# Reviewing a minibinder for the sulfur relay protein TusB/DsrH

The target is the sulfur relay protein TusB/DsrH from Alcanivoracaceae, or possibly one domain of it.

Target sequence: MSTLHLVAFSPSRTDLLAQVAACLGENDEVVLLEAGVFIAGNAAACATFTGTRCYVLQDETVLAADGMAAIDWATLIALTESHPRCLSWWP

The starting design is a helical minibinder of 71 residues: SMNLAEIAKAVLKKVKDLSEEYGVPPQLVTDIFKEVFKRVRKIDLSGMSDEEQIEVIDKTAEEVVIEWANN

Predicted complex (target, then binder):
């Protein structure tokens, strides 16, 4: 079973990063949204997701996030539908 | 009328608020969002104003959150 994780907290929340890391499965995917977008620009926080497919939600504005693909709401919805389980992580 | 992104944002916001109100674990919000969005897409929203569409979203979200809170 693969899980889609929606991660919406800032990279300063190392406690929450540790919780996500403990729950990441081999075939899981991550979407960074809200404050979580800033994880994409933080090398230490990004290391949490090494080896995991990770996307950044761009709310109709494309921001180039180095090393991560940007997605729109339509793609986020499709990802939720293609995963049998979704987990959300917010501050 | 609301576009896809506007509807999705409205659903997510309402599910977050209701999950807190009904004591649903916050980790489940995205799964609840997925079910709410699925139901909303089956409803004929044609002819509705934005305000009427928001009412449909709010009612649908509450139904789903209550179902999950009672599980």
């Amino acid at each position: 079973m693969s899980t889609l994780h929606l991660v919406a907290f800032s990279p300063s929340r190392t406690d929450l990063l540790a919780q996500v890391a403990a729950c990441l499965g081999e075939n899981d995917e991550v979407v960074l949204l809200e404050a979580g977008v800033f994880i994409a620009g933080n090398a230490a926080a990004c290391a949490t997701f090494t080896g995991t497919r990770c996307y950044v939600l761009q709310d109709e504005t494309v921001l180039a996030a180095d090393g991560m693909a940007a997605i729109d709401w339509a793609t986020l919805i499709a990802l939720t539908e293609s995963h049998p389980r979704c987990l959300s992580w917010w501050p | 009328s609301m576009n896809l992104a506007e509807i999705a944002k409205a659903v997510l916001k309402k599910v977050k608020d209701l999950s807190e109100e009904y004591g649903v674990p916050p980790q489940l919000v995205t799964d609840i969002f997925k079910e709410v969005f699925k139901r909303v897409r089956k409803i004929d929203l044609s002819g509705m104003s934005d305000e009427e569409q928001i009412e449909v979203i709010d009612k649908t979200a509450e139904e789903v959150v209550i179902e999950w809170a009672n599980n």

The site on the target spans helical residues W73, A74, I77, T80 and E81, strand residues L6, C86, L87, S88 and W90, and loop residues including E34, D59, H83 and P91. The binder meets it with helices 1 and 2.

All structures and binding changes here are computed, and none is measured in the lab. Each mutant is built from, and compared with, the best design so far, called the template. Mutations always refer to binder residues.

## P26->E and D31->L

For the mutant with P26->E and D31->L, we'd expect binding to be far weaker than the template's. In the template, these helix 2 residues only graze the target, P26 at S88 and W90, and D31 at R85 and C86. The mutant cannot be placed reliably on the target, and such light contacts do not explain why.

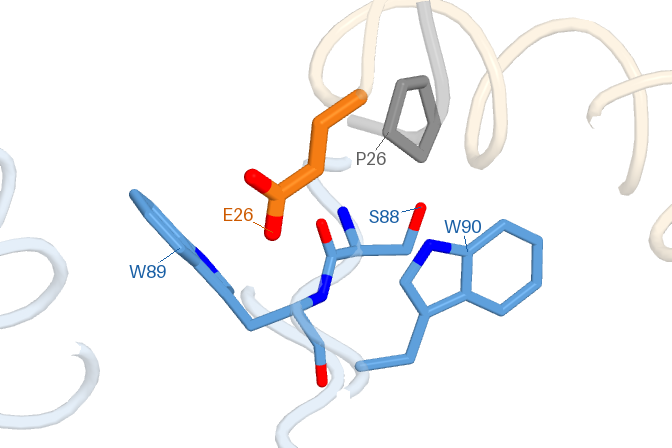
P26->E near target S88, W89 and W90, with the mutant laid onto the template's pose; close-ups show old side chains in gray, new ones in orange and target residues in blue. Throughout, dashed lines are the polar contacts of just the one model drawn; the discussion ignores those that don't recur across predictions.

## F37->M

The F37->M mutant is predicted to be a better binder than the template. Both side chains rest against target I77 from helix 2, so the gain involves no new partner. Flexible methionine may fit the branched isoleucine more closely than a rigid ring does. This mutant becomes the template.

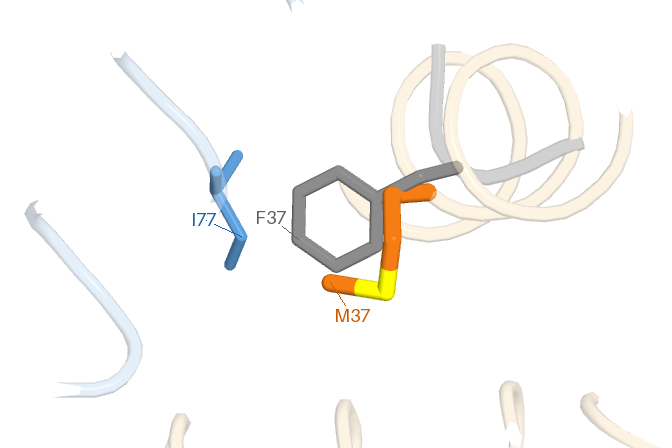
F37->M beside target I77.

## T30->M and K34->Y

Together, T30->M and K34->Y seem to diminish predicted affinity sharply. Binder T30 nestles against target L6 and C86 and hydrogen bonds to S88, whereas M30 keeps only L6. Binder K34 hydrogen bonds to the target backbone at T80 and H83, while Y34 merely leans on E81. The hydrogen bonds from binder Q27 to target S88 and from binder D31 to target C86 vanish too. Helix 2 probably loses its polar anchoring, though the share of each mutation is unknown.

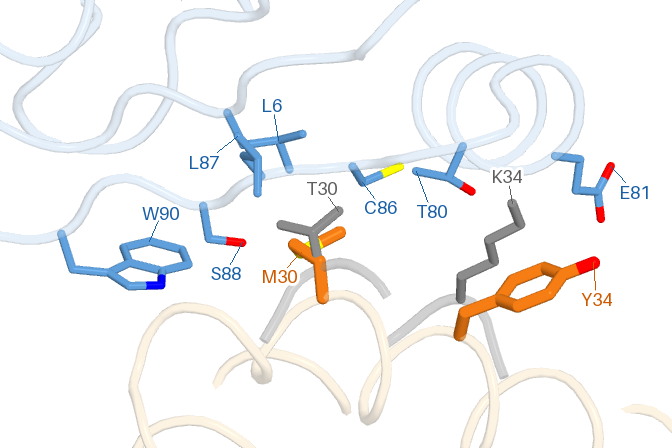
T30->M and K34->Y among target L6, T80, E81, C86 and S88.

## P26->K

The modelled interaction made by the P26->K mutant keeps about the strength of the template's. A backbone hydrogen bond between binder P26 and target W90 gives way to one from K26 to the backbone of target P91, and binder V29 loses contact with W90. The gain and losses may cancel. The template keeps P26.

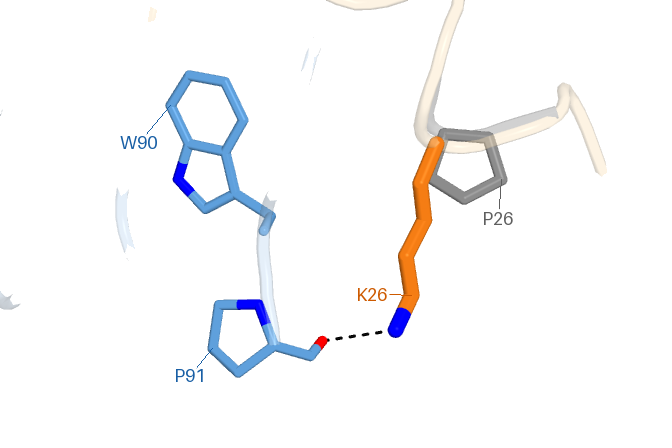
P26->K beside target W90 and P91.

## L4->K and K9->E

With L4->K and K9->E, the binder is computed to underperform the template by a wide margin. On helix 1, L4 covers target A74 and I77, a nonpolar patch where K4 finds no lasting contact. E9 still touches target W73 but replaces the salt bridge to target D59 with a like charge. Binder D31 also lets go of target C86. Either mutation could plausibly account for the drop.

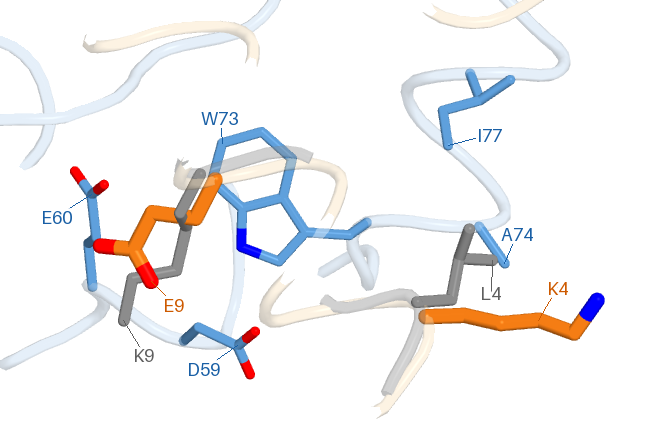
L4->K and K9->E near target D59, W73, A74 and I77.

## V29->I and D31->N

For the mutant with V29->I and D31->N, we'd expect stronger binding than the template's. The slightly larger I29 stays against target W90 and adds a backbone hydrogen bond with S88. N31 retains the hydrogen bond to the backbone of target C86, with less packing and no negative charge. Helix 2 may sit better along the strand, but neither mutation is tested alone. Both enter the template.

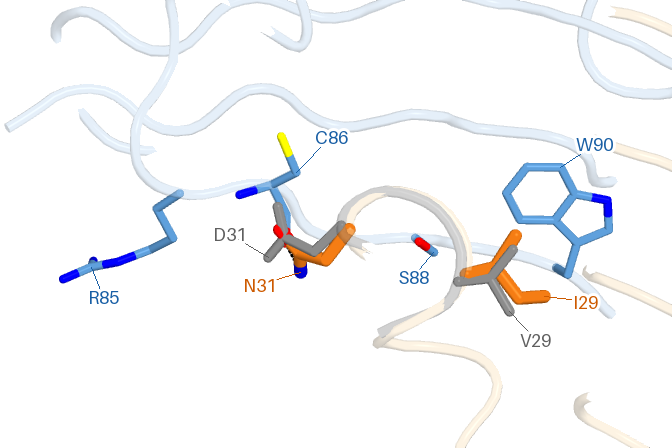
V29->I and D31->N along target R85, C86, S88 and W90.

## A8->L

The A8->L mutant is predicted to be a far worse binder than the template. Binder A8 lies against target W73, and with leucine there the complex has no dependable arrangement. The likely reason is space: a methyl group lets helix 1 approach the indole ring, while a larger side chain would push it away.

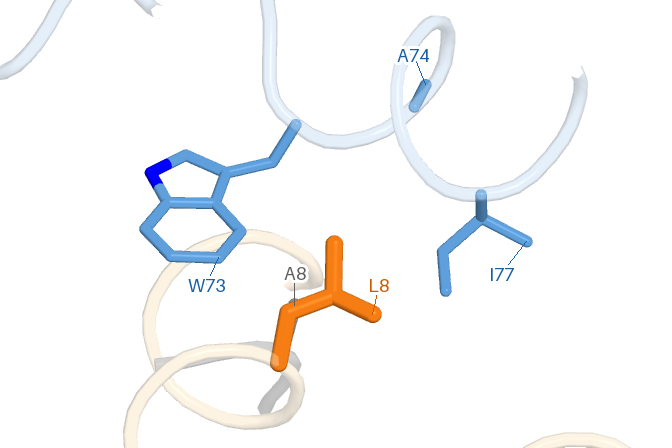
A8->L facing target W73, A74 and I77.

## E6->Q, P26->K and W68->F

The combination of E6->Q, P26->K and W68->F seems to enhance predicted affinity. P26 only brushes target S88 in this template, while K26 lies against P91 and hydrogen bonds to its backbone. Binder positions 6 and 68, on helices 1 and 3, have no persistent target contact before or after. Since P26->K alone is neutral in an earlier template, the gain cannot simply be assigned to it. All three mutations are carried forward.

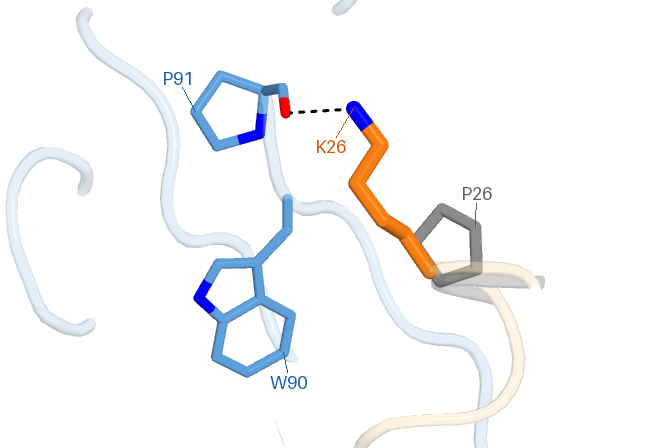
P26->K next to target W90 and P91.

## A8->M, K9->Y and K26->Y

The modelled interaction made with A8->M, K9->Y and K26->Y loses much of its strength against the template, and no trustworthy complex emerges. The mutations remove the lysines that bond to target D59 and P91 and put a long side chain where alanine meets target W73. Crowding at position 8 could be enough, so this says little about either tyrosine.

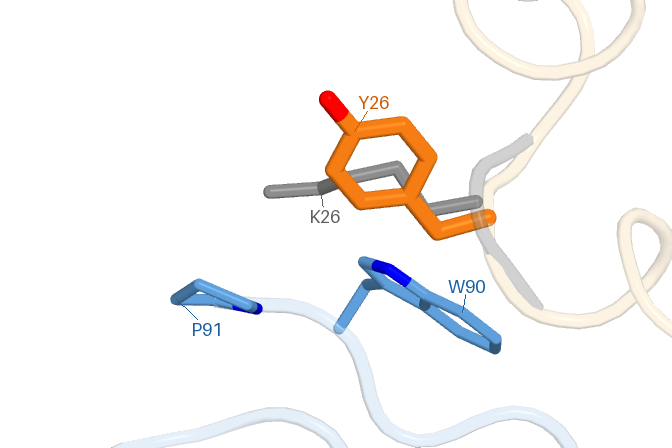
K26->Y near target W90 and P91, with the mutant laid onto the template's pose.

## A8->L, L28->N and N31->S

With A8->L, L28->N and N31->S, the binder falls far short of the template in prediction, and its placement is uncertain. In the template, L28 only skims target S88, and N31 hydrogen bonds to the backbone of target C86. A8->L, facing target W73, causes a similar drop alone, so the other mutations cannot be judged beyond failing to rescue it.

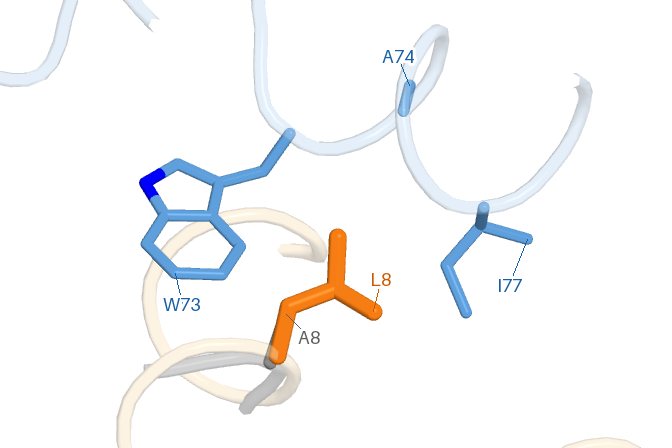
A8->L near target W73, A74 and I77.

## L4->D, K9->D and F33->A

For the mutant with L4->D, K9->D and F33->A, we'd expect much weaker binding than the template's. No convincing binding mode is found. Binder L4 and F33 together cover target W73, A74 and I77, and the mutations strip away much of that greasy surface. Aspartate at position 9 would also tend to repel target D59. These effects cannot be separated.

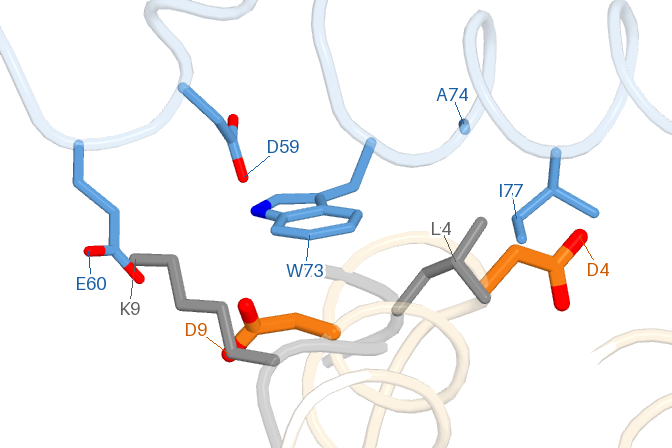
L4->D and K9->D near target D59, W73, A74 and I77.

## L4->N

The L4->N mutant is predicted to be a worse binder than the template. Asparagine is close to leucine in size but polar, and it does not hold the contact with target A74 and I77. This single mutation suggests that the patch needs a hydrophobic partner, consistent with the lysine and aspartate mutants.

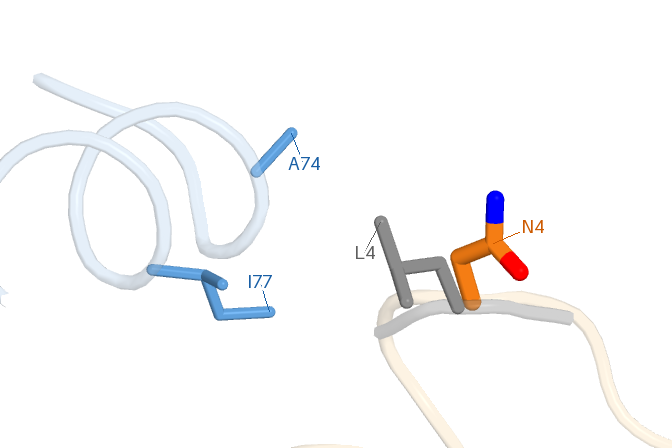
L4->N beside target A74 and I77.

## K9->I and I29->L

Together, K9->I and I29->L seem to diminish predicted affinity. L29 preserves isoleucine's contacts with target S88 and W90. I9 still touches target W73 but cannot form the salt bridge with D59, and binder L12 slips off W73. The contacts point toward position 9, although a subtler cost from L29 remains possible.

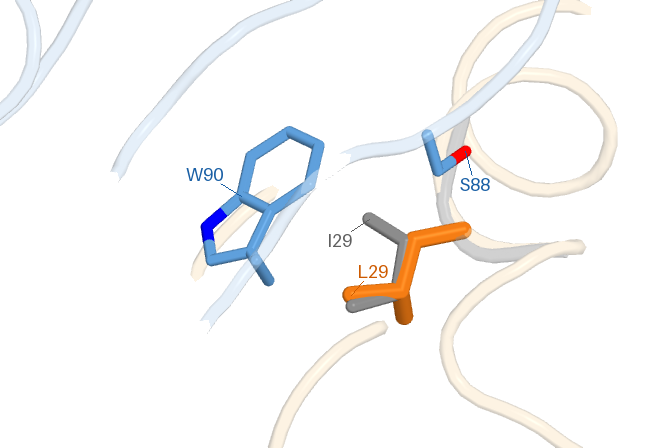
I29->L beside target S88 and W90.

## A5->Y

The modelled interaction made by the A5->Y mutant is far weaker than the template's. Y5 keeps the alanine's contact with target W73 and reaches target D59 as well, so lost contacts do not explain the result. The bulky ring may disturb the seating of helix 1 or crowd the charged D59. Touching more of the target is not necessarily a gain.

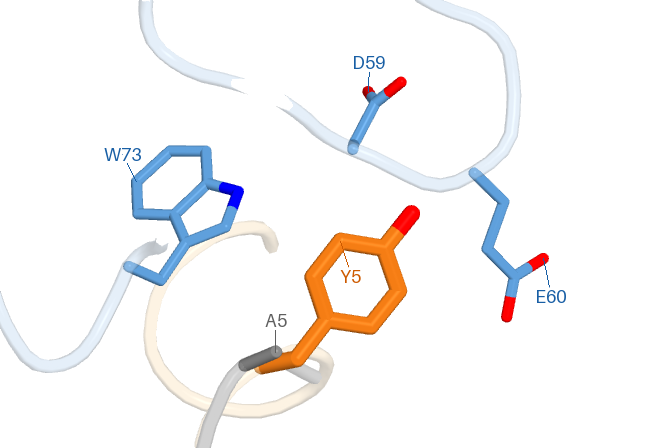
A5->Y near target D59, E60 and W73.

## K34->E

With K34->E, the binder is computed to underperform the template severely. The glutamate still rests on target T80, but the hydrogen bonds to the target backbone at T80 and H83 are gone. Lysine can donate to backbone carbonyls and a carboxylate cannot. Those bonds probably matter, and the earlier tyrosine mutant lacks them too.

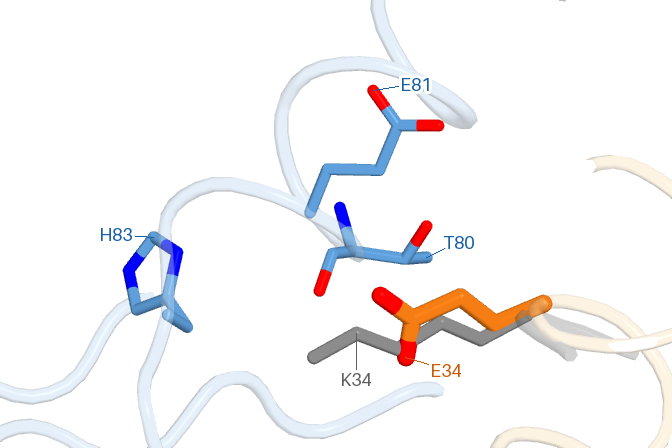
Binder K34->E near target T80, E81 and H83.

## A8->M, K16->R and L28->F

For the mutant with A8->M, K16->R and L28->F, we'd expect far weaker binding than the template's. The model gives no reliable docking. Arginine could in principle keep K16's salt bridge with target E34, and L28 has little contact with target S88 to lose. Suspicion again falls on enlarging A8 against target W73, though methionine is never tested there alone.

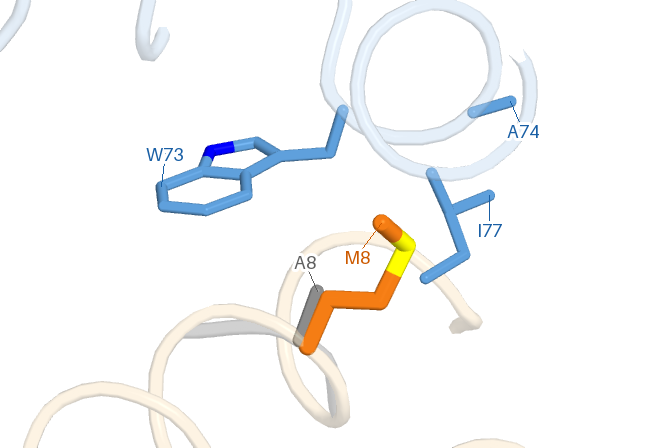
A8->M facing target W73, A74 and I77.

## K16->L

The K16->L mutant is predicted to be a much worse binder than the template. Lysine does two jobs here: its hydrocarbon stem lies against target W90, and its charged tip pairs with target E34. Leucine keeps only the W90 contact, which suggests the salt bridge is the important part.

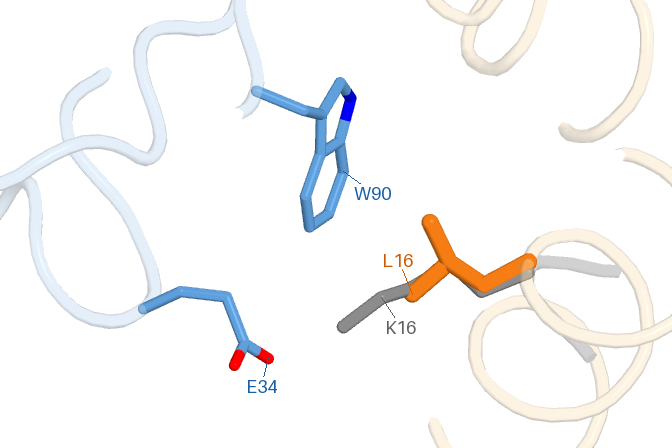
K16->L beside target E34 and W90.

## K26->D, K34->P and R41->E

The combination of K26->D, K34->P and R41->E seems to cut predicted affinity sharply, leaving the binder's position unresolved. It removes the lysines that bond to the target backbone at P91, T80 and H83. Proline may also distort helix 2, and position 41, in slight contact with target I77 and E81, turns acidic. No single cause can be picked out.

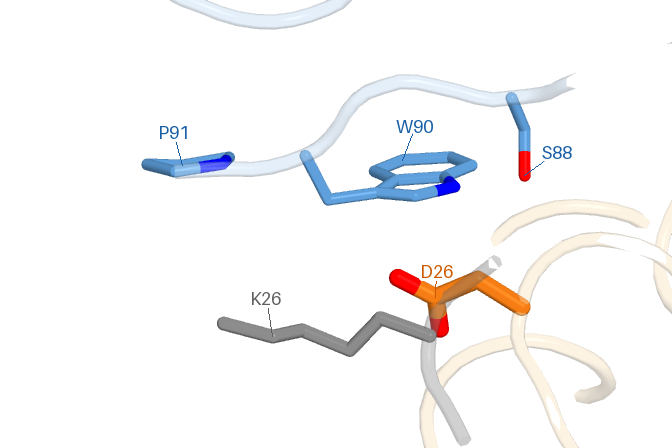
K26->D near target S88, W90 and P91.

## E62->R

The modelled interaction made by the E62->R mutant keeps roughly the strength of the template's. Neither side chain engages the target from this helix 3 position, which probably explains why reversing the charge matters so little. The template keeps E62.

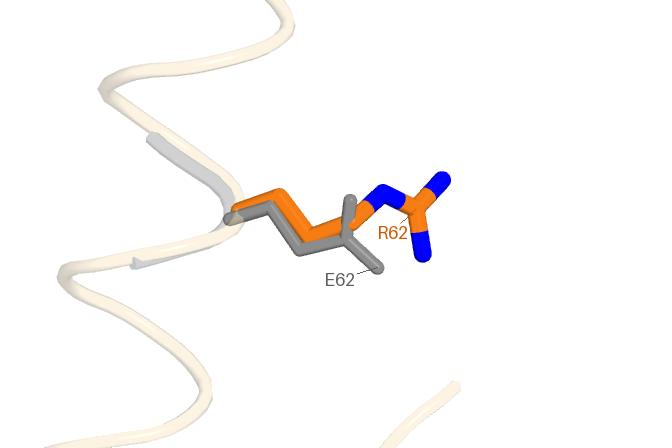
E62->R, with no target residue close enough to be drawn.

## The resulting design

The best design overall carries E6->Q, P26->K, V29->I, D31->N, F37->M and W68->F. It is predicted to bind far better than the starting design, with a confidently modelled interface.

Final sequence: SMNLAQIAKAVLKKVKDLSEEYGVPKQLITNIFKEVMKRVRKIDLSGMSDEEQIEVIDKTAEEVVIEFANN

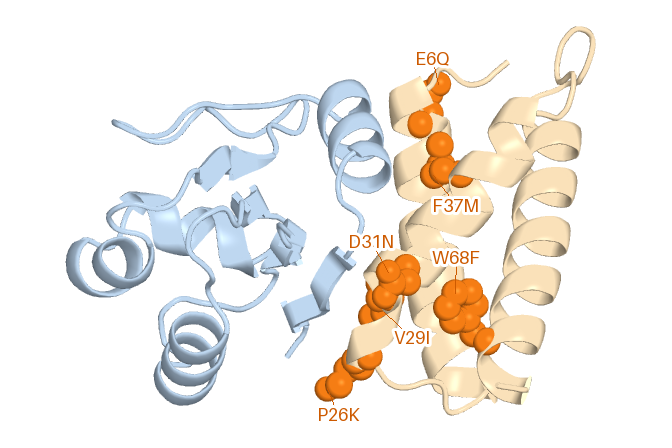
The whole final complex, with the target in pale blue, the binder in pale orange and side chains that differ from the start as orange spheres.

## What this target wants from a binder

The predictions favor a close, nonpolar fit over target W73, A74 and I77. That means small residues at binder positions 5 and 8, a hydrophobic one at position 4, and methionine over phenylalanine at position 37. Binder L12 and F33 complete this surface, though neither is tested alone.

They also favor lysines around that patch: binder K16 for target E34, binder K34 for the target backbone at T80 and H83, and binder K9 for target D59, the last supported only by combined mutations. Along target C86 to P91, the favored design uses K26, Q27, I29, T30 and N31 for hydrogen bonds and close packing, with their individual contributions unresolved.

The changes to avoid, as far as the predictions go, are bulk facing target W73, polar side chains facing A74 and I77, and acidic or purely hydrophobic replacements for the lysines at binder positions 9, 16 and 34.